# Side-chain chemistry at a nanobody interface with a bacterial metal-binding protein

A protein surface that mixes hydrocarbon with charge poses two problems for a binder. Its nonpolar groups must be covered closely enough to exclude water, while any polar groups buried along the way need new partners. The site studied here, on a metal-binding protein from Alphaproteobacteria, was such a surface, formed mostly by helices.

Target sequence: MTMNICICMTCAPAASVTVSKLRLMAAISAAGLTDIVSVSTTACLGACQTPSSVALQGQGRASYLFSGICFDTDIDDLIATCCTYLKAPSGWIEDARPCGRLRSCLRARIPALPEQEG

Starting nanobody (VHH): DVQLVESGGGLVQPGGSLRLSCAASGFTSNIGIQGWFRQAPGKEREFIGAIDIRINRPYYEVSEKGRFTISRDNSKNTLYLQMNSLRPEDTAVYYCAAIVRVRGYNDKDYWGQGTLVTVSS

This is the structural model for those sequences.
């Protein structure tokens, strides 16, 4: 797996979060990304006032936190964002135009950890 | 016309097995994922597992130790849940769900009426 999408499990009832996760997994499969992109859930990401919260992460890549994601309508933009993130060096997205509505949902962008010496 | 009909529930002794079925009919859009949930009395509905129909790949809730197996017969449009080594805490109403993937705006999650599984001596 090259990247992971992390969904906040405390923004909604557990069954509703699970349905949202499954919708995203189906879209990843339809996009041919099943072996590249994984999906997980986690405890609160700190943005529950504007649910739903989603983080993108990957080894050696920047991390992104989004809030206000609607899994009924934002799935295509989320997939486009994953593609943009995968193409970006170290996951650092400079041109967010392909990300659609996710551009307005961005809450935090954390650079990749510096390379370790030795 | 859209229906998900569960069957196969019943009374079973601890350590026993059951196979649940979910027949899907009337869908005009592609079903992306079908899955199983359950709800015990007084508890929230909990996820058991699902199958991505496009790639025939099952996904299970981490807390399940492999006692449950999900499969699908695409020719019969029927989802299965094989439950082994059943315990009293598995007593619940078991629900089938279908998640229809439609690009753009969508609120089409379909649920069956449920089938009761009782695990008791």
């Amino acid at each position: 797996m090259t990247m992971n999408i992390c969904i906040c499990m405390t923004c909604a009832p557990a069954a509703s979060v699970t349905v949202s996760k499954l919708r995203l997994m189906a879209a990843i499969s339809a996009a041919g990304l099943t072996d590249i992109v994984s999906v997980s859930t986690t405890a609160c990401l700190g943005a529950c006032q504007t649910p739903s919260s989603v983080a993108l992460q990957g080894q050696g890549r920047a991390s992104y936190l989004f809030s206000g994601i609607c899994f009924d309508t934002d799935i295509d933009d989320l997939i486009a964002t994953c593609c943009t993130y995968l193409k970006a060096p170290s996951g650092w997205i400079e041109d967010a135009r392909p990300c659609g509505r996710l551009r307005s949902c961005l809450r935090a962008r954390i650079p990749a950890l510096p390379e370790q010496e030795g | 016309d859209v229906q998900l009909v569960e069957s196969g529930g019943g009374l079973v002794q601890p350590g026993g097995s059951l196979r649940l079925s979910c027949a899907a009919s009337g869908f005009t859009s592609n079903i992306g994922i079908q899955g199983w949930f359950r709800q015990a009395p007084g508890k929230e509905r909990e996820f058991i597992g699902a199958i991505d129909i496009r790639i025939n790949r099952p996904y299970y809730e981490v807390s399940e130790k492999g006692r449950f197996t999900i499969s699908r017969d695409n020719s019969k449009n029927t989802l299965y849940l094989q439950m082994n080594s059943l315990r009293p805490e598995d007593t619940a109403v078991y629900y089938c769900a279908a998640i229809v993937r439609v690009r753009g705006y969508n609120d089409k999650d379909y649920w069956g009426q449920g089938t009761l599984v009782t695990v008791s001596s």

All structures and binding outcomes described here were predicted by a computational model and were not measured. Residues are numbered sequentially along each chain, with no antibody scheme, and belong to the binder unless labelled as the target's. Each trial was compared with the parent sequence, meaning the best design up to that point.

## 1. Positions 33 and 106

Mutating I to G at position 33 and N to F at position 106 was expected to reduce affinity greatly. In CDR1, I33 had rested against target L22 and A26, while N106 in CDR3 only grazed target D72. The variant could not be placed reliably. Losing the isoleucine's nonpolar bulk was a plausible cause, but the two mutations were not separated.

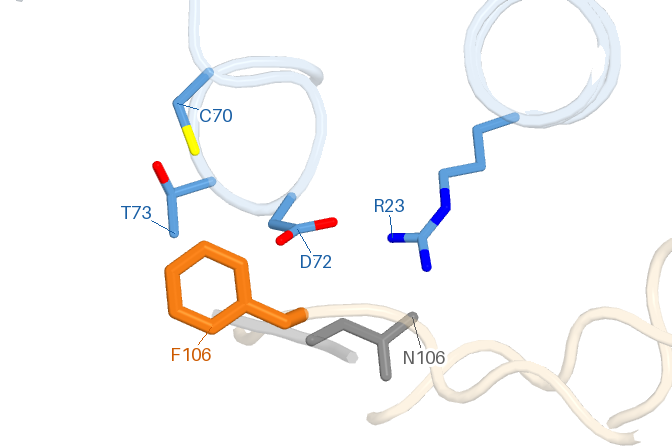
N to F at position 106, overlaid on the parent's pose, with the old side chain gray, the new one orange, and target R23, C70, D72 and T73 blue. Throughout, dashed lines are the polar contacts of just the one model drawn; the text counts only contacts that most of the models share.

## 2. Position 55

Predicted affinity fell with I to K at position 55. This CDR2 isoleucine had lain against target T34, and the lysine variant had no dependable binding geometry. A branched hydrocarbon probably suited the threonine's methyl group better than a flexible, charged chain.

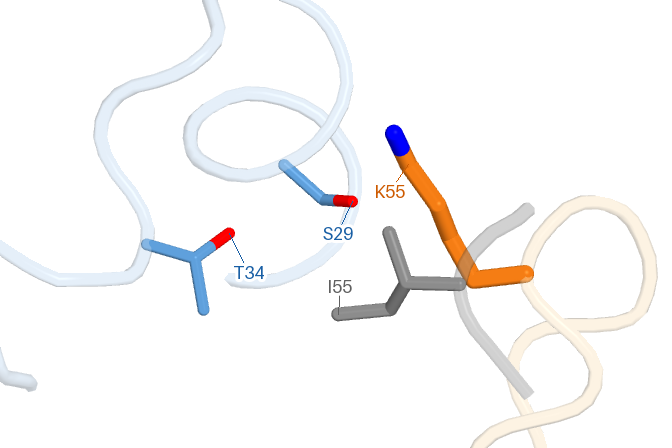
I to K at position 55, with target S29 and T34.

## 3. Positions 54 and 59

Together, R to Q at position 54 and Y to S at position 59 were expected to reduce affinity. In CDR2, R54 had touched target S29 and A30 and hydrogen-bonded to that serine's backbone, whereas glutamine hardly reached either residue. Y59 had covered target M25, but the short serine made no lasting contact. Either loss could have mattered.

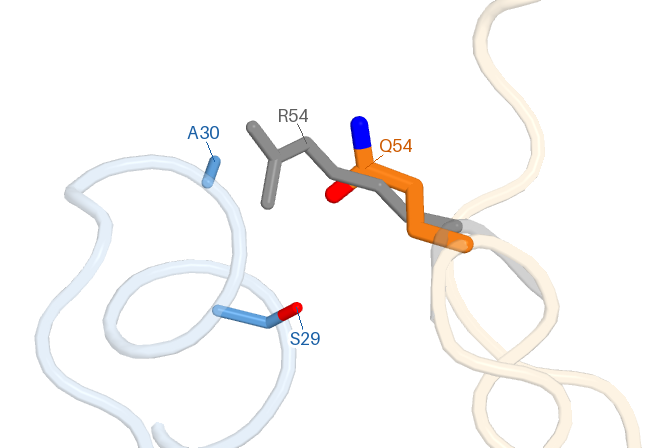
R to Q at position 54, with target S29 and A30.

## 4. Position 54

The mutation R to L at position 54 was expected to enhance affinity and was carried forward. Leucine stayed against target S29 but gave up arginine's hydrogen bond and its contact with target A30. The contacts alone did not explain the gain, although leucine may have been less costly to immobilize and strip of water.

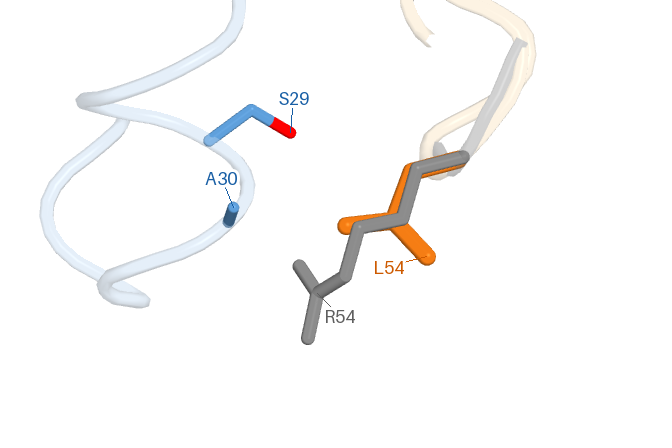
R to L at position 54, with target S29 and A30.

## 5. Position 32

With G to I at position 32, modelled affinity dropped. The CDR1 glycine had no stable partner, whereas isoleucine reached target A26. The backbone of D107 also gained a hydrogen bond to target R23, but framework F37 lost contact with target V19. The added bulk may have shifted how this parent sat on the helix.

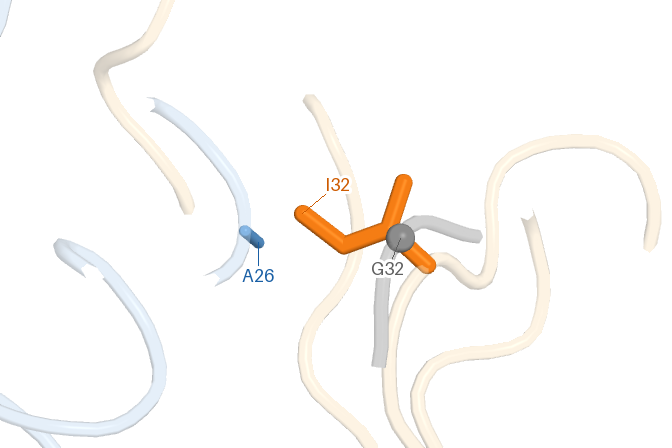
G to I at position 32, with target A26.

## 6. Position 52

A large reduction in affinity was predicted for D to V at position 52. The CDR2 aspartate had hydrogen-bonded to target S29. Valine, whose side chain cannot do so, merely skimmed target M25, S29 and T34, and D109 lost contact with target V19. The serine appeared to need a polar partner here.

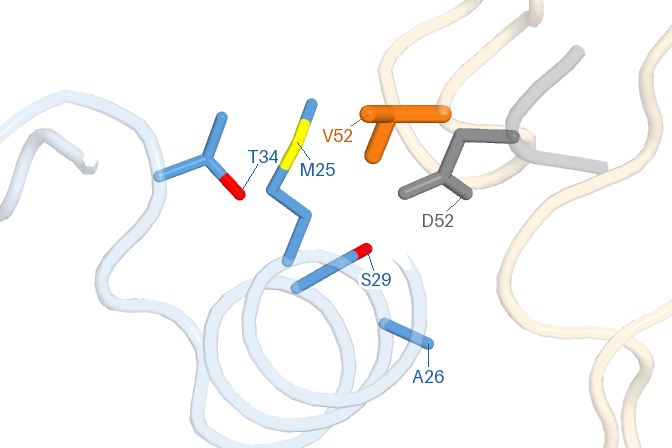
D to V at position 52, with target M25, A26, S29 and T34.

## 7. Position 57

Changing R to K at position 57 left expected affinity about the same, so arginine stayed. Although R57 had formed a salt bridge with target D35 in the starting design, in the parent sequence it only brushed target T34. Lysine found no regular partner, while the G104 backbone gained a hydrogen bond to target D76. This CDR2 position seemed peripheral enough to accept either cation.

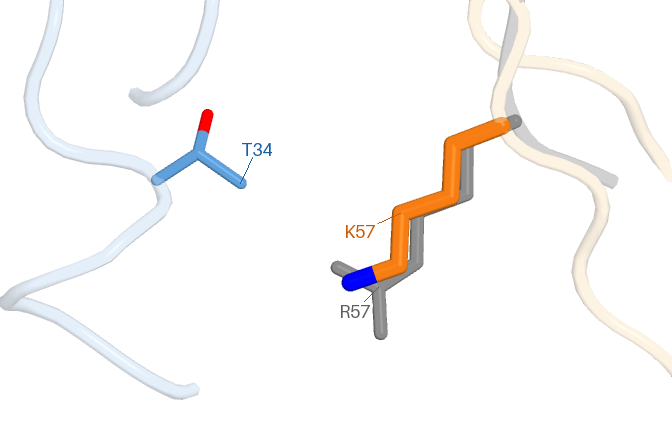
R to K at position 57, with target T34.

## 8. Position 50

The mutation A to K at position 50 was expected to reduce affinity sharply. The small CDR2 alanine had sat against target L22, and no convincing complex emerged with lysine. A long, charged side chain probably found neither room nor a countercharge beside that leucine.

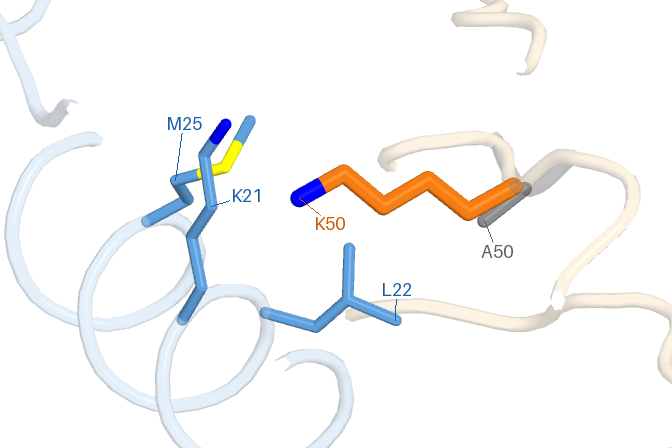
A to K at position 50, overlaid on the parent's pose, with target K21, L22 and M25.

## 9. Positions 106 and 108

Pairing N to L at position 106 with K to S at position 108 reduced predicted affinity. N106 had contacted target T73, but leucine lay against target R23 instead. Position 108 stayed at the fringe of that arginine. Elsewhere, R57 gained target T34 and R101 gained target A26, while F37 lost target V19 and A50 lost target L22. The pair seemed to rearrange the interface unfavorably, though neither mutation could be blamed alone.

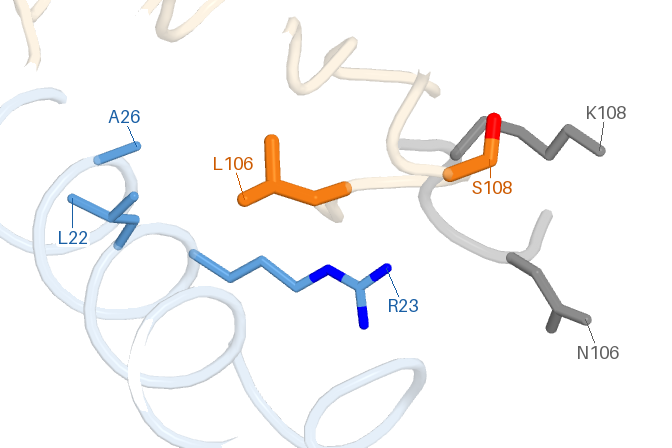
N to L at position 106 and K to S at position 108, with the parent overlaid on the new pose and target L22, R23 and A26.

## 10. Positions 99 and 104

Computed affinity fell steeply with I to A at position 99 and G to N at position 104. In CDR3, I99 had pressed against target L22 and R23, while G104 scarcely met target D76. The variant's placement was uncertain. Alanine may have left a gap over the helix, or the loop may have needed glycine's flexibility.

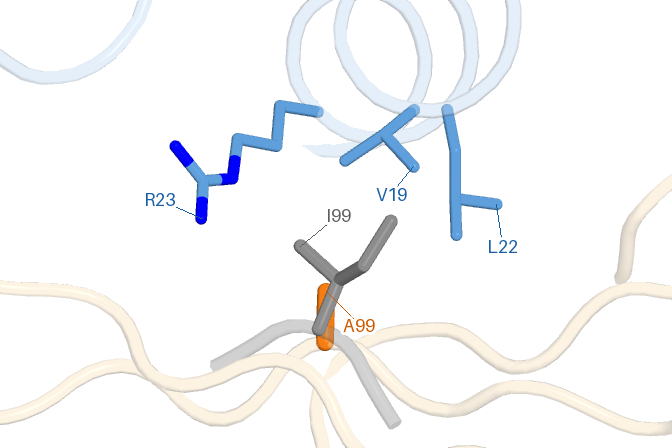
I to A at position 99, with target V19, L22 and R23.

## 11. Positions 107 and 108

Together, D to V at position 107 and K to G at position 108 were expected to enhance affinity, and both entered the parent sequence. Valine kept aspartate's contact with target R23 and added a hydrogen bond to it through its own backbone. Position 108 remained marginal. I99 gained target A26 and N106 hydrogen-bonded to the backbone of target D76, although A50 lost target L22. The pair may have let CDR3 settle more closely.

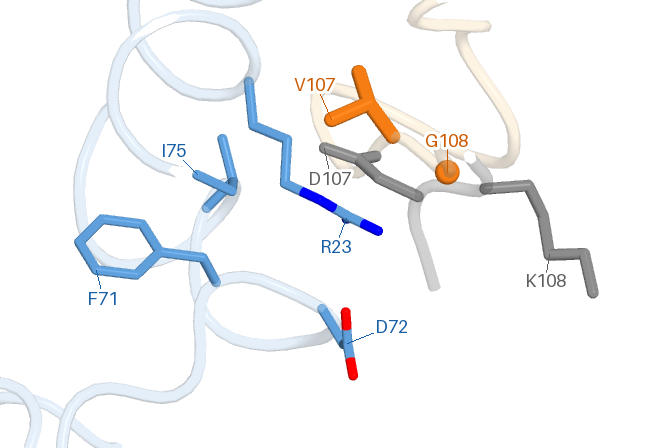
D to V at position 107 and K to G at position 108, with target R23, F71, D72 and I75.

## 12. Position 99

No appreciable change in affinity was predicted for I to L at position 99, and isoleucine was retained. Leucine still covered target L22 and R23. It lost target A26, which V107 picked up, perhaps compensating for the different branching.

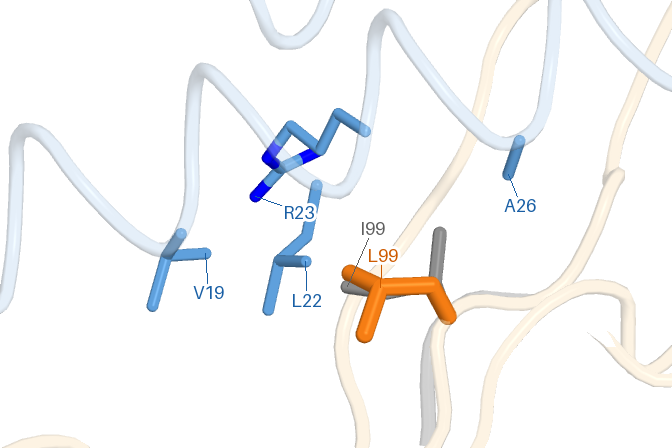
I to L at position 99, with target V19, L22, R23 and A26.

## 13. Position 107

Mutating V to K at position 107 was expected to reduce affinity. Both the packing and the backbone hydrogen bond with target R23 disappeared. A50 regained target L22, but F37, I99 and Y105 lost target L22, A26 and A30, respectively. Repulsion between lysine and the target arginine may have displaced the loop.

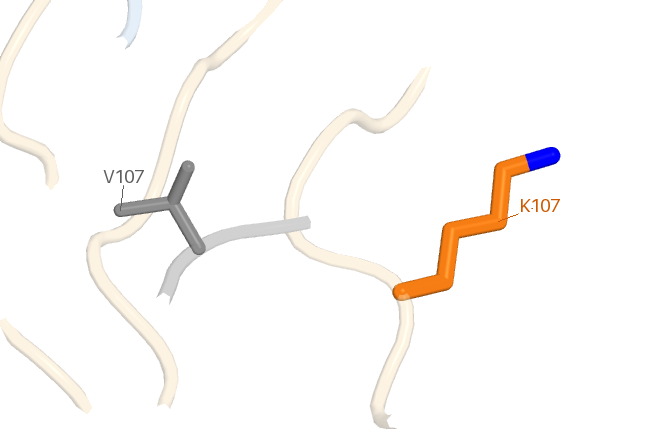
V to K at position 107, with the parent overlaid on the new pose and no target residue near enough to draw.

## 14. Position 99

Expected affinity held roughly steady with I to W at position 99, which was not adopted. Tryptophan kept target L22 and R23, exchanged target A26 for V19, and hydrogen-bonded to that valine's backbone. R101 gained target A30 and V107 gained target A26 and A27, while D109 lost target V19. There was apparently room for a large ring, but the added contacts brought no net benefit.

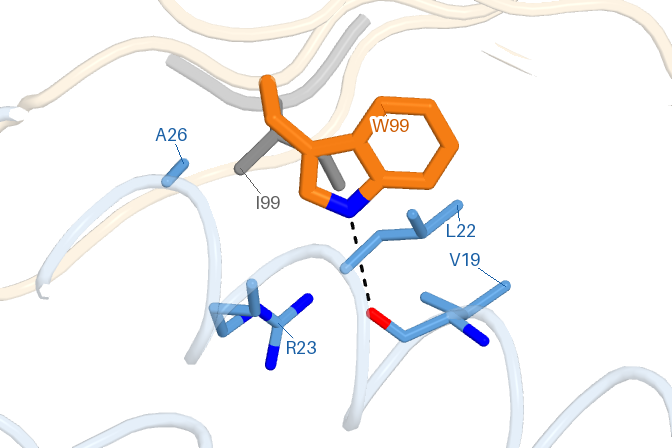
I to W at position 99, with target V19, L22, R23 and A26.

## 15. Positions 59 and 103

Combining Y to V at position 59 with R to Y at position 103 greatly reduced predicted affinity. Y59 had lain against target M25, whereas R103 in CDR3 hardly touched target D76. No reliable arrangement was found for the variant. Aromatic rings pack well on methionine, so losing Y59 was a reasonable suspect, but as in trial 3 it was not changed alone.

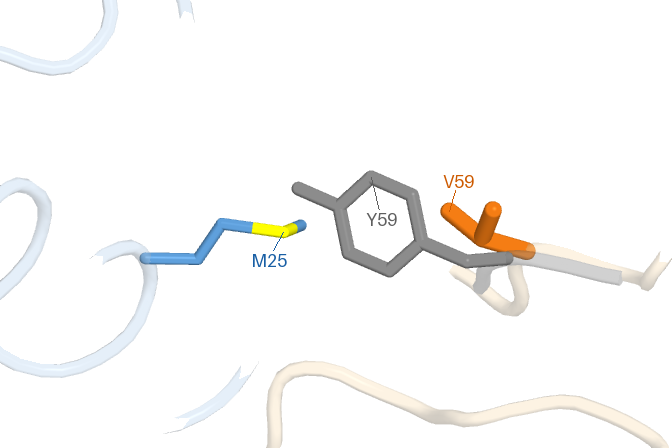
Y to V at position 59, overlaid on the parent's pose, with target M25.

## 16. Position 32

The mutation G to I at position 32 was expected to enhance affinity and was kept. Isoleucine again reached target A26 where glycine had no steady contact. This time L54 gained target A30, and F37 did not lose target V19. The parent sequence differed from that of trial 5 only at positions 107 and 108, so the altered CDR3 presumably helped accommodate the same bulk. A mutation's value depended on its background.

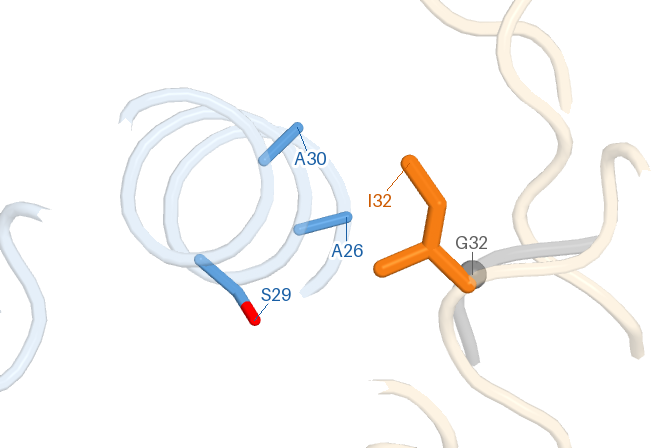
G to I at position 32, with target A26, S29 and A30.

## 17. Position 108

With G to S at position 108, modelled affinity was essentially unchanged, and glycine remained. Both residues only grazed target R23, which suggested that glycine's special flexibility was not essential here.

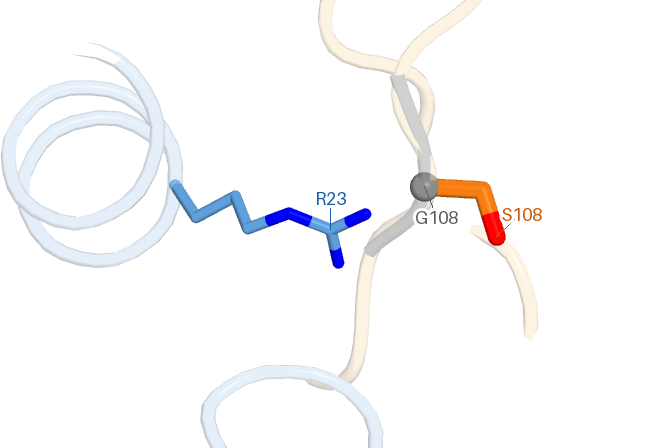
G to S at position 108, with target R23.

## The resulting design and the target's preferences

The best design came from trial 16, with predicted affinity far above that of the start. It carried G to I at position 32, R to L at position 54, D to V at position 107 and K to G at position 108, and its interface was modelled with confidence.

Final sequence: DVQLVESGGGLVQPGGSLRLSCAASGFTSNIIIQGWFRQAPGKEREFIGAIDILINRPYYEVSEKGRFTISRDNSKNTLYLQMNSLRPEDTAVYYCAAIVRVRGYNVGDYWGQGTLVTVSS

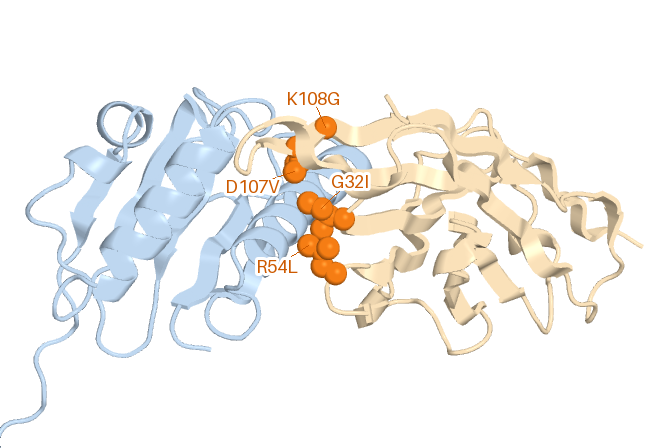
The final complex, with the target pale blue, the binder pale orange and the side chains that differ from the start as orange spheres.

The predictions favored broad nonpolar cover along the target helix from T18 to A30. Framework F37, F47 and W111 covered the patch formed by target T18, V19 and L22. I32, I33 and I99 converged on target A26, the Y59 ring met target M25, and L54 lay over target S29 and A30, with I55 just beyond on target T34. Position 99 accepted isoleucine, leucine or tryptophan about equally.

The favored designs also supplied specific polar partners. D52 hydrogen-bonded to target S29, while target R23 received a salt bridge from D109 and a backbone hydrogen bond from V107, next to a small residue at position 108. Y105 spanned target A30, A31 and I79, and N106 hydrogen-bonded to the backbone of target T73, I75 and D76.

The predictions disfavored lysine at positions 50, 55 and 107, and valine in place of D52. On the weaker evidence of paired mutations, they also argued against shrinking I33, Y59 or I99. Isoleucine at position 32 was favored only once V107 and G108 were in place.